The target was the magnetosome protein MamA from Paramagnetospirillum magneticum.

Target sequence: MSSKPSDILDEVTLYAHYGLSVAKKLGMNMVDAFRAAFSVNDDIRQVYYRDKGISHAKAGRYSQAVMLLEQVYDADAFDVDVALHLGIAYVKTGAVDRGTELLERSLADAPDNVKVATVLGLTYVQVQKYDLAVPLLIKVAEANPINFNVRFRLGVALDNLGRFDEAIDSFKIALGLRPNEGKVHRAIAFSYEQMGRHEEALPHFKKANELDEGASV

Starting nanobody, numbered sequentially along the chain: QVQLQESGGGLVQPGGSLRLSCAASGFTFSDSVMSWVRQAPGEGREWVSDILPGGDITFYADSVKGRFTIARDNVKNTLYLLMDSLKSDDTAVYYCARVNIRDDDGLEPTYDHWGQGTQVTVSS

Co-folded model of the target and the binder:
């Protein structure tokens, strides 16, 4: 709900308008017409806030998504789509713990939901919970094998767990998707170095430096 | 102008084989991620397989693993799908598609160009 006075006035005006329209159409008395309009208006408000809030989240307007989706989120009547997009919006607006909790709840409710697993897995990498990220991102990569972010972040998580050969495999797929990403070349080079494979690291370090110097253009 | 032209579809018996081809022009084929996507009558589009620019890295939907093989010829600018052990469930229009590698929302793949499709019918 908006806290602004003008928004409250607009809502009151809408309720009155609906009540008069319903009474006119159905031949109802004023009390019944108001009751019907209030009930319909509440349902319309919930759907509107839900759909608009999800639209904001998809468009990257995360603060606006939080404002609307908090109004419709109900822990007792759990809506996975609301929780997913509110969770994303929380993470993107700095409320990472709240976002992570919602995403974990969403996955518990829908364990095979690839969208939830994707967002949660990427969030676990962001918060350095690599041991929780890896199994989710492996499952996600099986369902959507050409997702650059998933492949790169899976590699990052594997590298931080000391699973360098698996990290390199994941980074090589990411490199096949975007061969001119300096950060991927640097990441695979660091993983090679951790394994003592210095000859294999050198061309990647060289390429990463070339891309960094050219990236100013 | 980007063009993708599929060929090689047809009518086959269950257990039979087909080879689909997709001739590509109007872009640097050797730099692209390419996919096969199919659509059965009255169904949505279903992802079948991906191949990365080098040709060495491929992915398959579970429904076609072990039966289908994606390949590419970067000299001839041609994408292939070798289909073996065909089943009635494989009946669909098969599309060659170029993956939109710049889609950063990352939740589902998108494709920026599609061929016209080629019909594959597996008779029962």
């Amino acid at each position: 709900m908006s806290s602004k006075p003008s928004d409250i006035l607009d809502e009151v005006t809408l309720y009155a308008h609906y009540g008069l329209s319903v009474a006119k159409k159905l031949g109802m008395n004023m009390v019944d017409a108001f009751r019907a309009a209030f009930s319909v208006n509440d349902d319309i408000r919930q759907v509107y806030y839900r759909d608009k809030g999800i639209s904001h989240a998809k468009a990257g307007r995360y603060s606006q998504a939080v404002m609307l989706l908090e109004q419709v989120y109900d822990a007792d009547a759990f809506d996975v789509d609301v929780a997913l997009h509110l969770g994303i919006a929380y993470v993107k607006t700095g409320a990472v713990d709240r976002g992570t909790e919602l995403l974990e709840r969403s996955l518990a409710d829908a364990p095979d939901n690839v969208k939830v697993a994707t967002v949660l897995g990427l969030t676990y990498v962001q918060v350095q919970k690599y041991d929780l990220a890896v199994p989710l991102l492996i499952k996600v990569a099986e369902a959507n094998p050409i997702n650059f972010n998933v492949r790169f972040r899976l590699g990052v998580a594997l590298d931080n767990l000391g699973r360098f050969d698996e990290a390199i495999d994941s980074f090589k797929i990411a490199l096949g998707l975007r061969p001119n990403e300096g950060k991927v070349h640097r990441a695979i080079a660091f993983s090679y170095e951790q394994m003592g494979r210095h000859e294999e690291a050198l061309p990647h370090f060289k390429k990463a430096n070339e891309l960094d110097e050219g990236a100013s253009v | 102008q980007v063009q993708l032209q599929e060929s090689g579809g047809g009518l086959v018996q269950p257990g039979g084989s087909l080879r689909l081809s997709c001739a590509a022009s109007g872009f640097t084929f050797s730099d692209s991620v390419m996919s096969w996507v199919r659509q059965a009558p009255g169904e949505g589009r279903e992802w079948v397989s991906d191949i990365l620019p080098g040709g060495d890295i491929t992915f398959y939907a579970d429904s076609v693993k072990g039966r289908f093989t994606i390949a590419r010829d970067n000299v001839k600018n041609t994408l292939y799908l070798l289909m073996d052990s065909l089943k009635s469930d494989d009946t669909a229009v098969y599309y060659c598609a170029r993956v939109n590698i710049r889609d950063d929302d990352g939740l589902e793949p998108t494709y920026d160009h599609w061929g016209q499709g080629t019909q594959v019918t597996v008779s029962s």

All structures and binding outcomes described here were computed predictions, not measurements.

## Candidate 1: V99F and P109Y

Modeling suggested that, upon the CDR3 edits V99F and P109Y, the binder lost affinity relative to the parent sequence (the best design so far, here the starting nanobody). Position 99 still lay against target I146, and position 109 against target N144 and I146, while binder L107 gained contacts with target K115 and V119. The rings may have been too bulky around I146, but neither edit was tested alone.

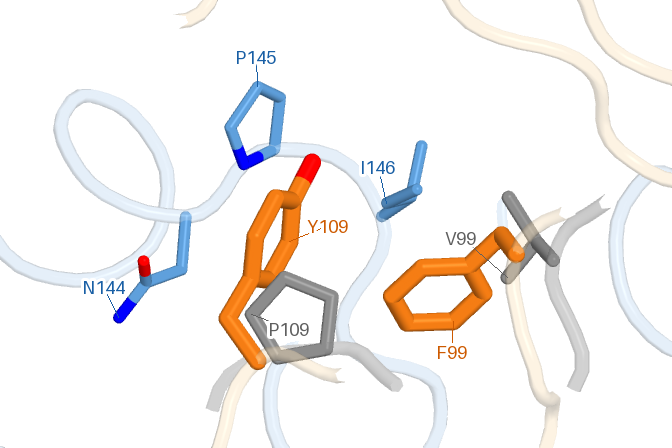
V99F and P109Y near target N144, P145 and I146, with old side chains in gray, new ones in orange and target residues in blue. Each close-up shows one of several predicted models, with close polar atoms joined by dashes; a bond that most other predictions lack is treated as absent in the text.

## Candidate 2: F59M and G106L

For the variant with F59M in CDR2 and G106L in CDR3, predicted affinity declined sharply. Binder F59 had rested against target P145, I146, R151 and I173, and binder G106 had made a backbone hydrogen bond to target N147. The edited binder could not be placed reliably. Losing the broad aromatic ring, crowding position 106, or both could have been responsible.

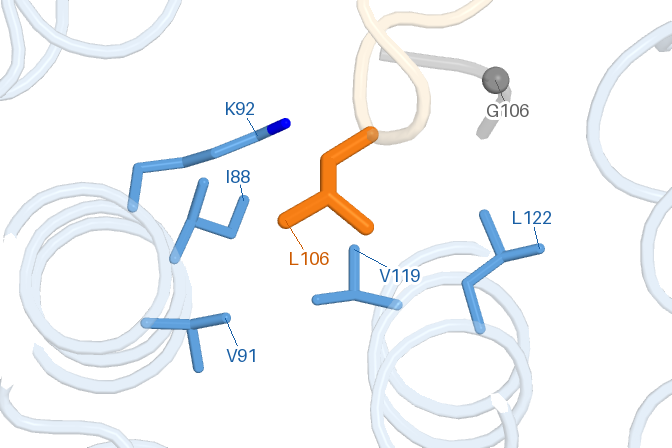
G106L, with the old binder laid onto the new pose, near target I88, V91, K92, V119 and L122.

## Candidate 3: I101D

With I101D in place in CDR3, the modeled binder appeared to match the parent sequence, which was retained. Aspartate gave up the isoleucine's packing against target L177 but kept the backbone hydrogen bond to target R178, and binder D103 gained a hydrogen bond to target N147. A bond made through the backbone can survive a change of side chain, which may explain the tolerance.

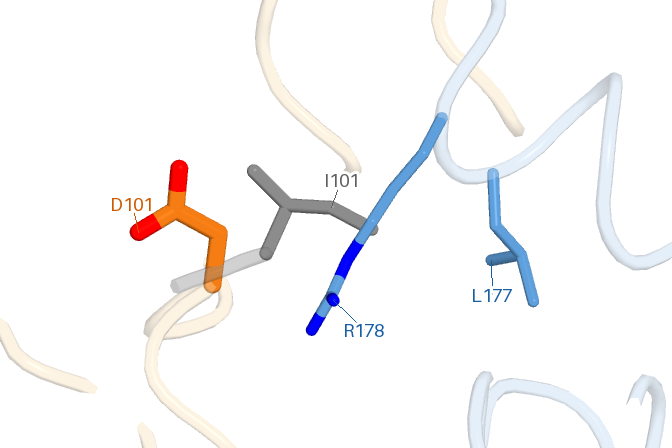
I101D beside target L177 and R178.

## Candidate 4: V33F

The binder with V33F in CDR1 was predicted to underperform the parent sequence by a wide margin. The small valine had touched target I146, whereas phenylalanine left the binding orientation uncertain. A rigid aromatic ring probably needed more room than this site offered.

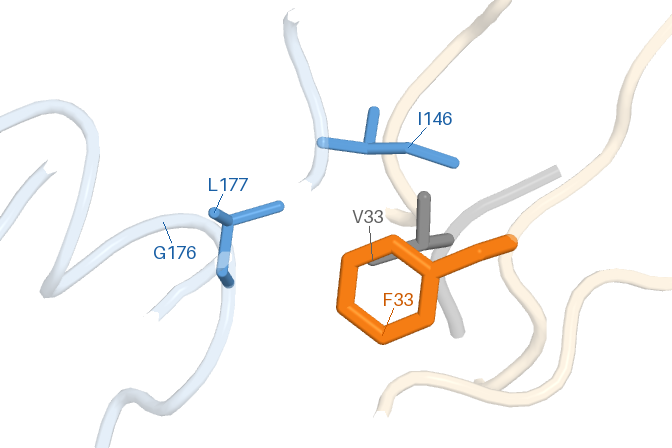
V33F with target I146, G176 and L177.

## Candidate 5: V33M

The V33M variant showed greatly reduced predicted binding. Again, no dependable arrangement of the complex emerged once the valine next to target I146 was replaced. Methionine is nonpolar and flexible but longer than valine, so size seemed a likelier difficulty than rigidity alone.

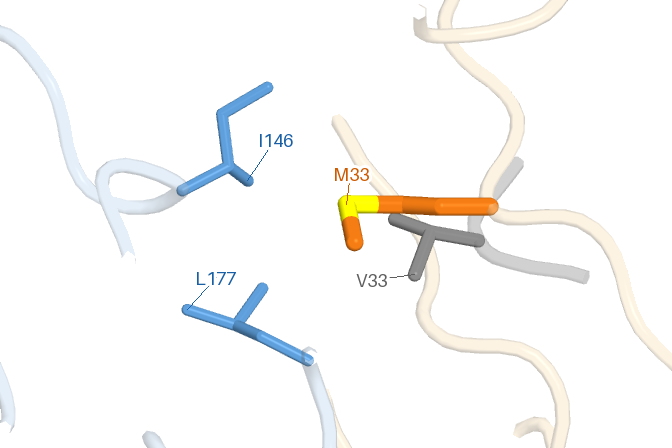
V33M near target I146 and L177.

## Candidate 6: L52I

The CDR2 edit L52I gave what was predicted to be a worse binder. Leucine had spanned target I173, G176 and L177, but isoleucine reached only G176. Binder G106 also lost its hydrogen bond to target N147, although binder D104 gained packing with target R178, and binder L107 with target K115 and V119. Isoleucine branches closer to the backbone than leucine, a shape that apparently fitted this target helix less well.

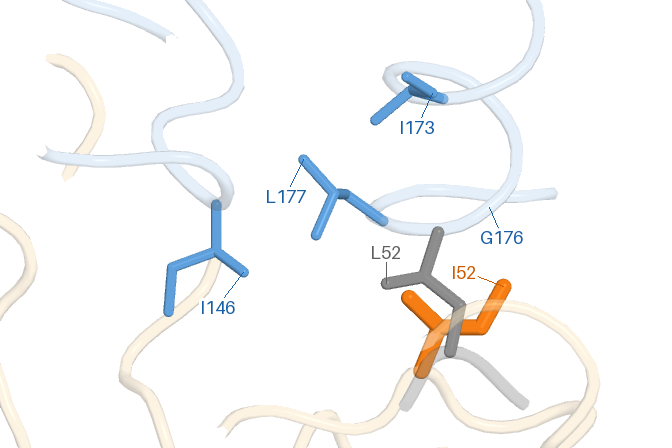
L52I among target I146, I173, G176 and L177.

## Candidate 7: P53R and I101L

Modeling suggested that, with P53R in CDR2 and I101L in CDR3, the binder gained a little affinity. Proline had only grazed target G176, whereas the longer arginine reached target P179. Binder L101 kept the backbone hydrogen bond to target R178 but lacked the earlier packing against target L177. Binder L107 and E108 also picked up contacts with target V119 and K115, respectively. This comparison could not separate the two edits, and both entered the parent sequence.

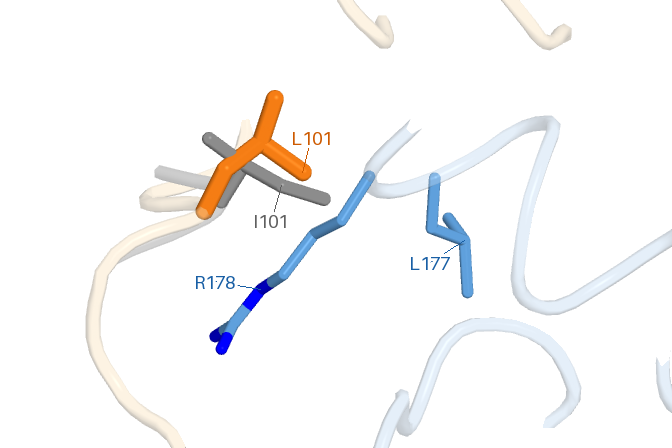
I101L next to target L177 and R178.

## Candidate 8: G106A

For the G106A variant, computed affinity improved, and the edit was carried forward. This CDR3 position kept its backbone hydrogen bond to target N147, while binder P109 lost contact with target I146, so the contacts did not explain the gain. Alanine allows fewer backbone conformations than glycine and may have steadied the loop while adding little bulk.

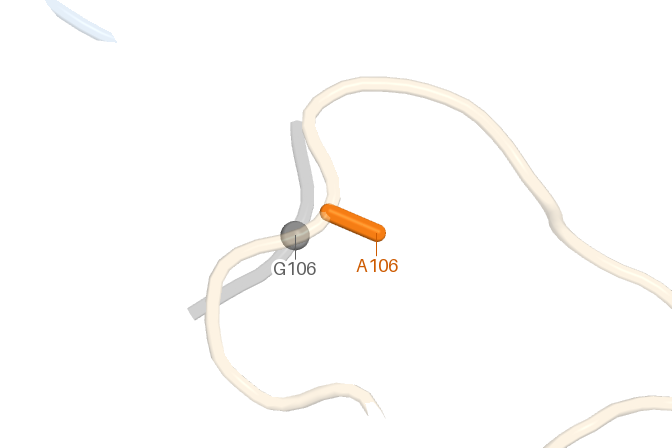
G106A, with no target residue close enough to be drawn.

## Candidate 9: F59Y and V99I

With F59Y in CDR2 and V99I in CDR3, the binder appeared in the predictions to fall far short of the parent sequence. Binder F59 had contacted target P145, I146 and I173, and binder V99 had also met I146. The variant had no trustworthy docked position. An added hydroxyl and an added carbon are small changes, suggesting a tight fit around target I146, although either edit might have caused the loss.

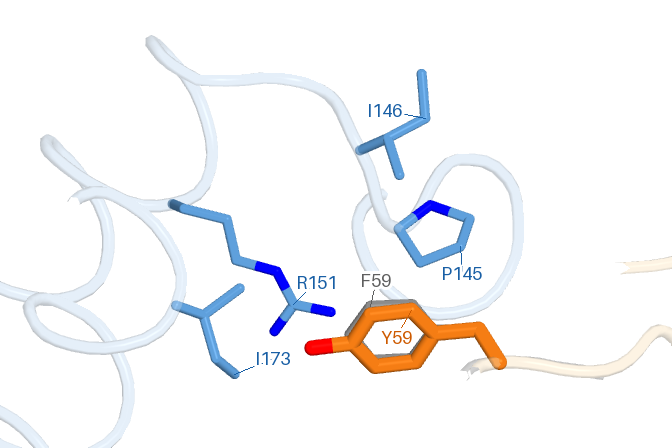
F59Y with target P145, I146, R151 and I173.

## Candidate 10: L101Q

The binder with L101Q roughly matched the parent sequence in predicted affinity, and the edit was not kept. In this comparison leucine only brushed target L177 and R178, while glutamine formed a hydrogen bond to the L177 backbone. Binder V33 shifted from target L177 to I146, and binder R53 lost contact with target P179. As with aspartate, a polar residue at this CDR3 position seemed to bring little net benefit or cost.

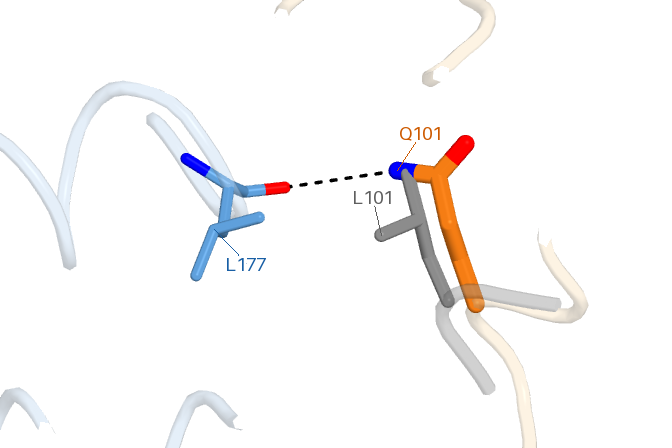
L101Q beside target L177.

## Candidate 11: D50V

The D50V variant, edited in CDR2, showed slightly reduced binding in the model. Valine lay against target I146, as aspartate had. Binder framework residue W47 gained a hydrogen bond to the backbone of target A143, but binder F59 lost its contact with target I146. Although valine is chemically suited to a nonpolar neighbor, it may have disturbed the surrounding packing.

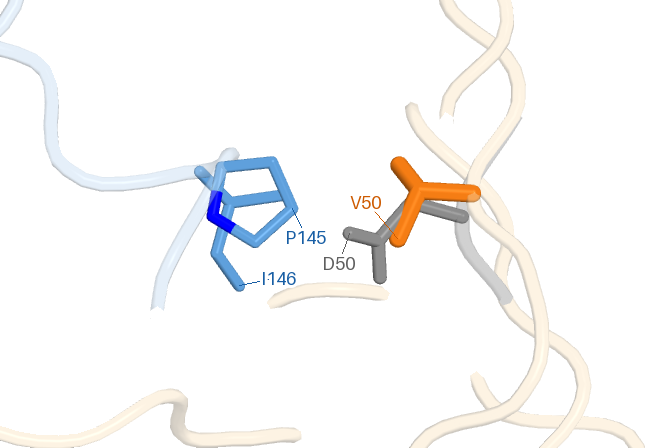
D50V near target P145 and I146.

## Candidate 12: P109N

The CDR3 edit P109N was expected, from the model, to make a worse binder. Proline had rested against target N144. Asparagine formed a hydrogen bond to that residue and touched target I146, which binder V33 now also contacted. These gains did not account for the decline. Proline's ring may have helped hold the loop in shape, an idea consistent with the earlier candidate containing P109Y.

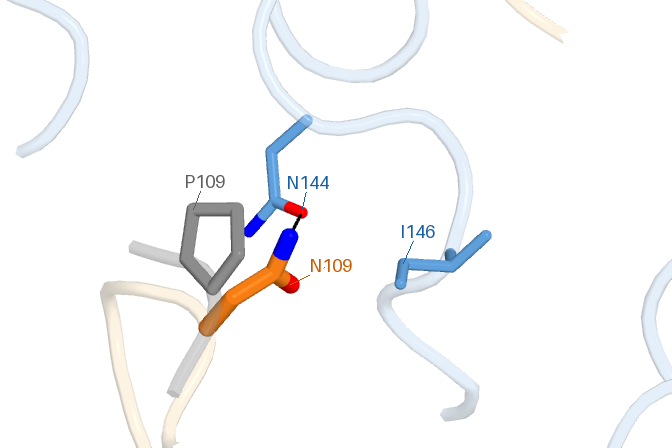
P109N with target N144 and I146.

## Candidate 13: R53P

Modeling suggested that, upon the CDR2 reversion R53P, the binder lost a little affinity. In the current parent sequence, arginine formed hydrogen bonds to the backbone of target G176 and L177 and lay against target P179. Proline only skimmed G176, and binder V33 moved from target L177 to I146. Because binder L101 remained, this candidate isolated a small predicted benefit from the arginine.

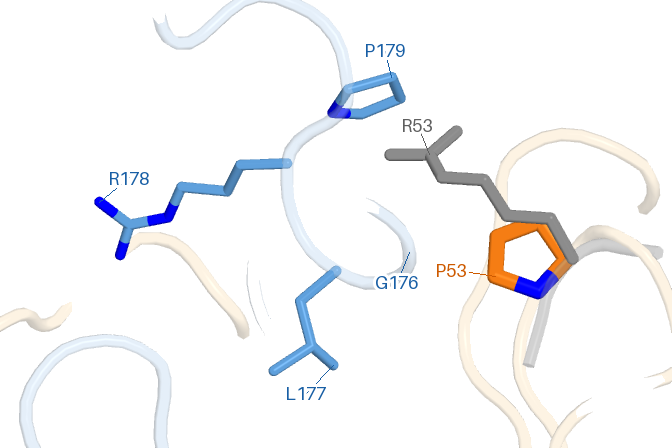
R53P alongside target G176, L177, R178 and P179.

## Candidate 14: R53N

For the R53N variant, predicted affinity declined. Asparagine made only marginal contact with target G176 and P179 and lacked arginine's hydrogen bonds, although binder L101 gained packing against target L177. Polarity alone therefore seemed insufficient. Arginine probably had the length needed to reach backbone carbonyls at the end of the target helix, which neither asparagine nor proline could match.

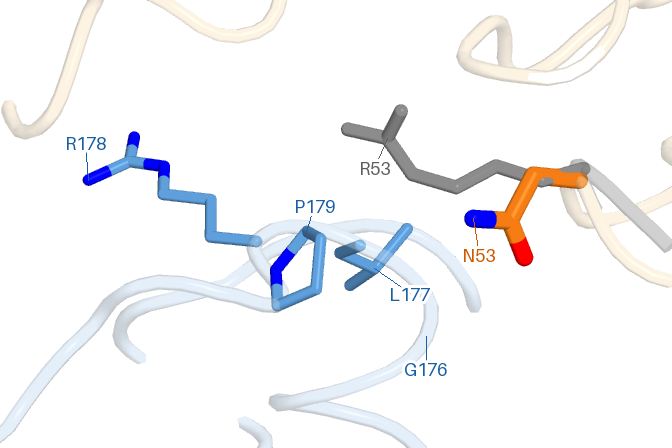
R53N near target G176, L177, R178 and P179.

## Candidate 15: V33M

With V33M in place on the updated parent sequence, the modeled binder appeared to bind far more weakly. This time the contacts could be read: valine had touched target L177, and methionine touched both I146 and L177. Binder P109 regained target I146, but binder F59 lost target I173 and binder L107 lost target K115. The larger side chain may have displaced other parts of the interface, in keeping with both earlier enlargements at this CDR1 position.

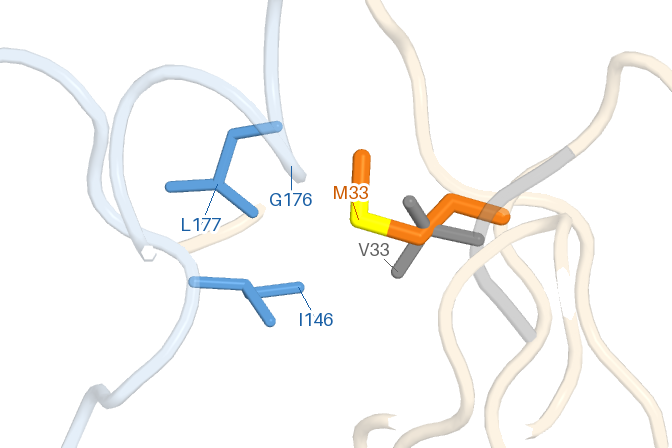
V33M among target I146, G176 and L177.

## Candidate 16: T110Q

The binder with T110Q in CDR3 was predicted to outbind the parent sequence, and the edit was kept. Neither threonine nor glutamine made a persistent contact with the target. Elsewhere, binder L101 gained packing against target L177, and binder E108 lost packing against target K115. The contacts offered no clear explanation, though an indirect effect on loop shape was possible.

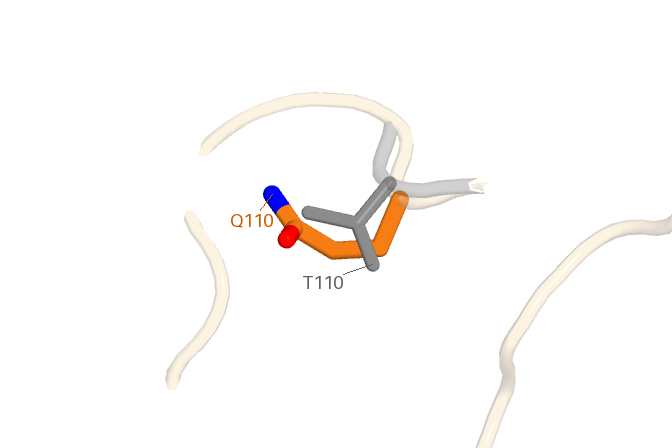
T110Q, with no target residue near enough to be shown.

## The final design and what the predictions favored

Candidate 16 was the best design overall. It carried P53R, I101L, G106A and T110Q, had a confidently modeled interface, and was predicted to bind far better than the starting nanobody.

Final sequence: QVQLQESGGGLVQPGGSLRLSCAASGFTFSDSVMSWVRQAPGEGREWVSDILRGGDITFYADSVKGRFTIARDNVKNTLYLLMDSLKSDDTAVYYCARVNLRDDDALEPQYDHWGQGTQVTVSS

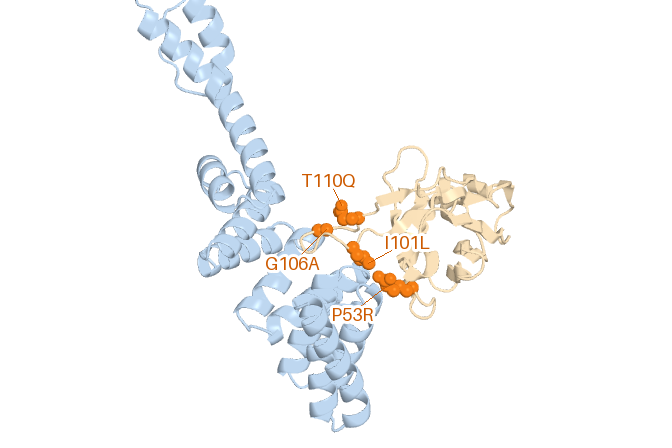
The whole final complex, with the target in pale blue, the binder in pale orange and side chains that differ from the start as orange spheres.

The predictions favored a close fit around the target loop from N144 to I146, supplied by binder W47, D50, F59, V99 and P109. Binder F59 also reached target R151 and I173, while leucine at binder position 52 covered target G176 and L177. At position 53, a long hydrogen bond donor, arginine, best suited the end of that helix.

In CDR3, backbone hydrogen bonds joined binder position 101 to target R178 and position 106 to target N147. The former tolerated varied side chains, and the latter favored alanine. Binder L107 lay against target K115, T118 and V119, and the acidic binder residues D104, D105 and E108 formed salt bridges with target R178, K92 and K115, respectively, although none of these positions was edited. Glutamine was favored at binder position 110 without steady target contact.

The predictions argued most strongly against enlarging binder V33. They also disfavored isoleucine at 52, shorter residues at 53, replacement of P109 and, mildly, valine at 50. Changes to F59 or V99, and leucine at 106, fared poorly but were tried only in paired edits. Overall, the models favored preserving the existing fit around target I146 and avoiding extra bulk there.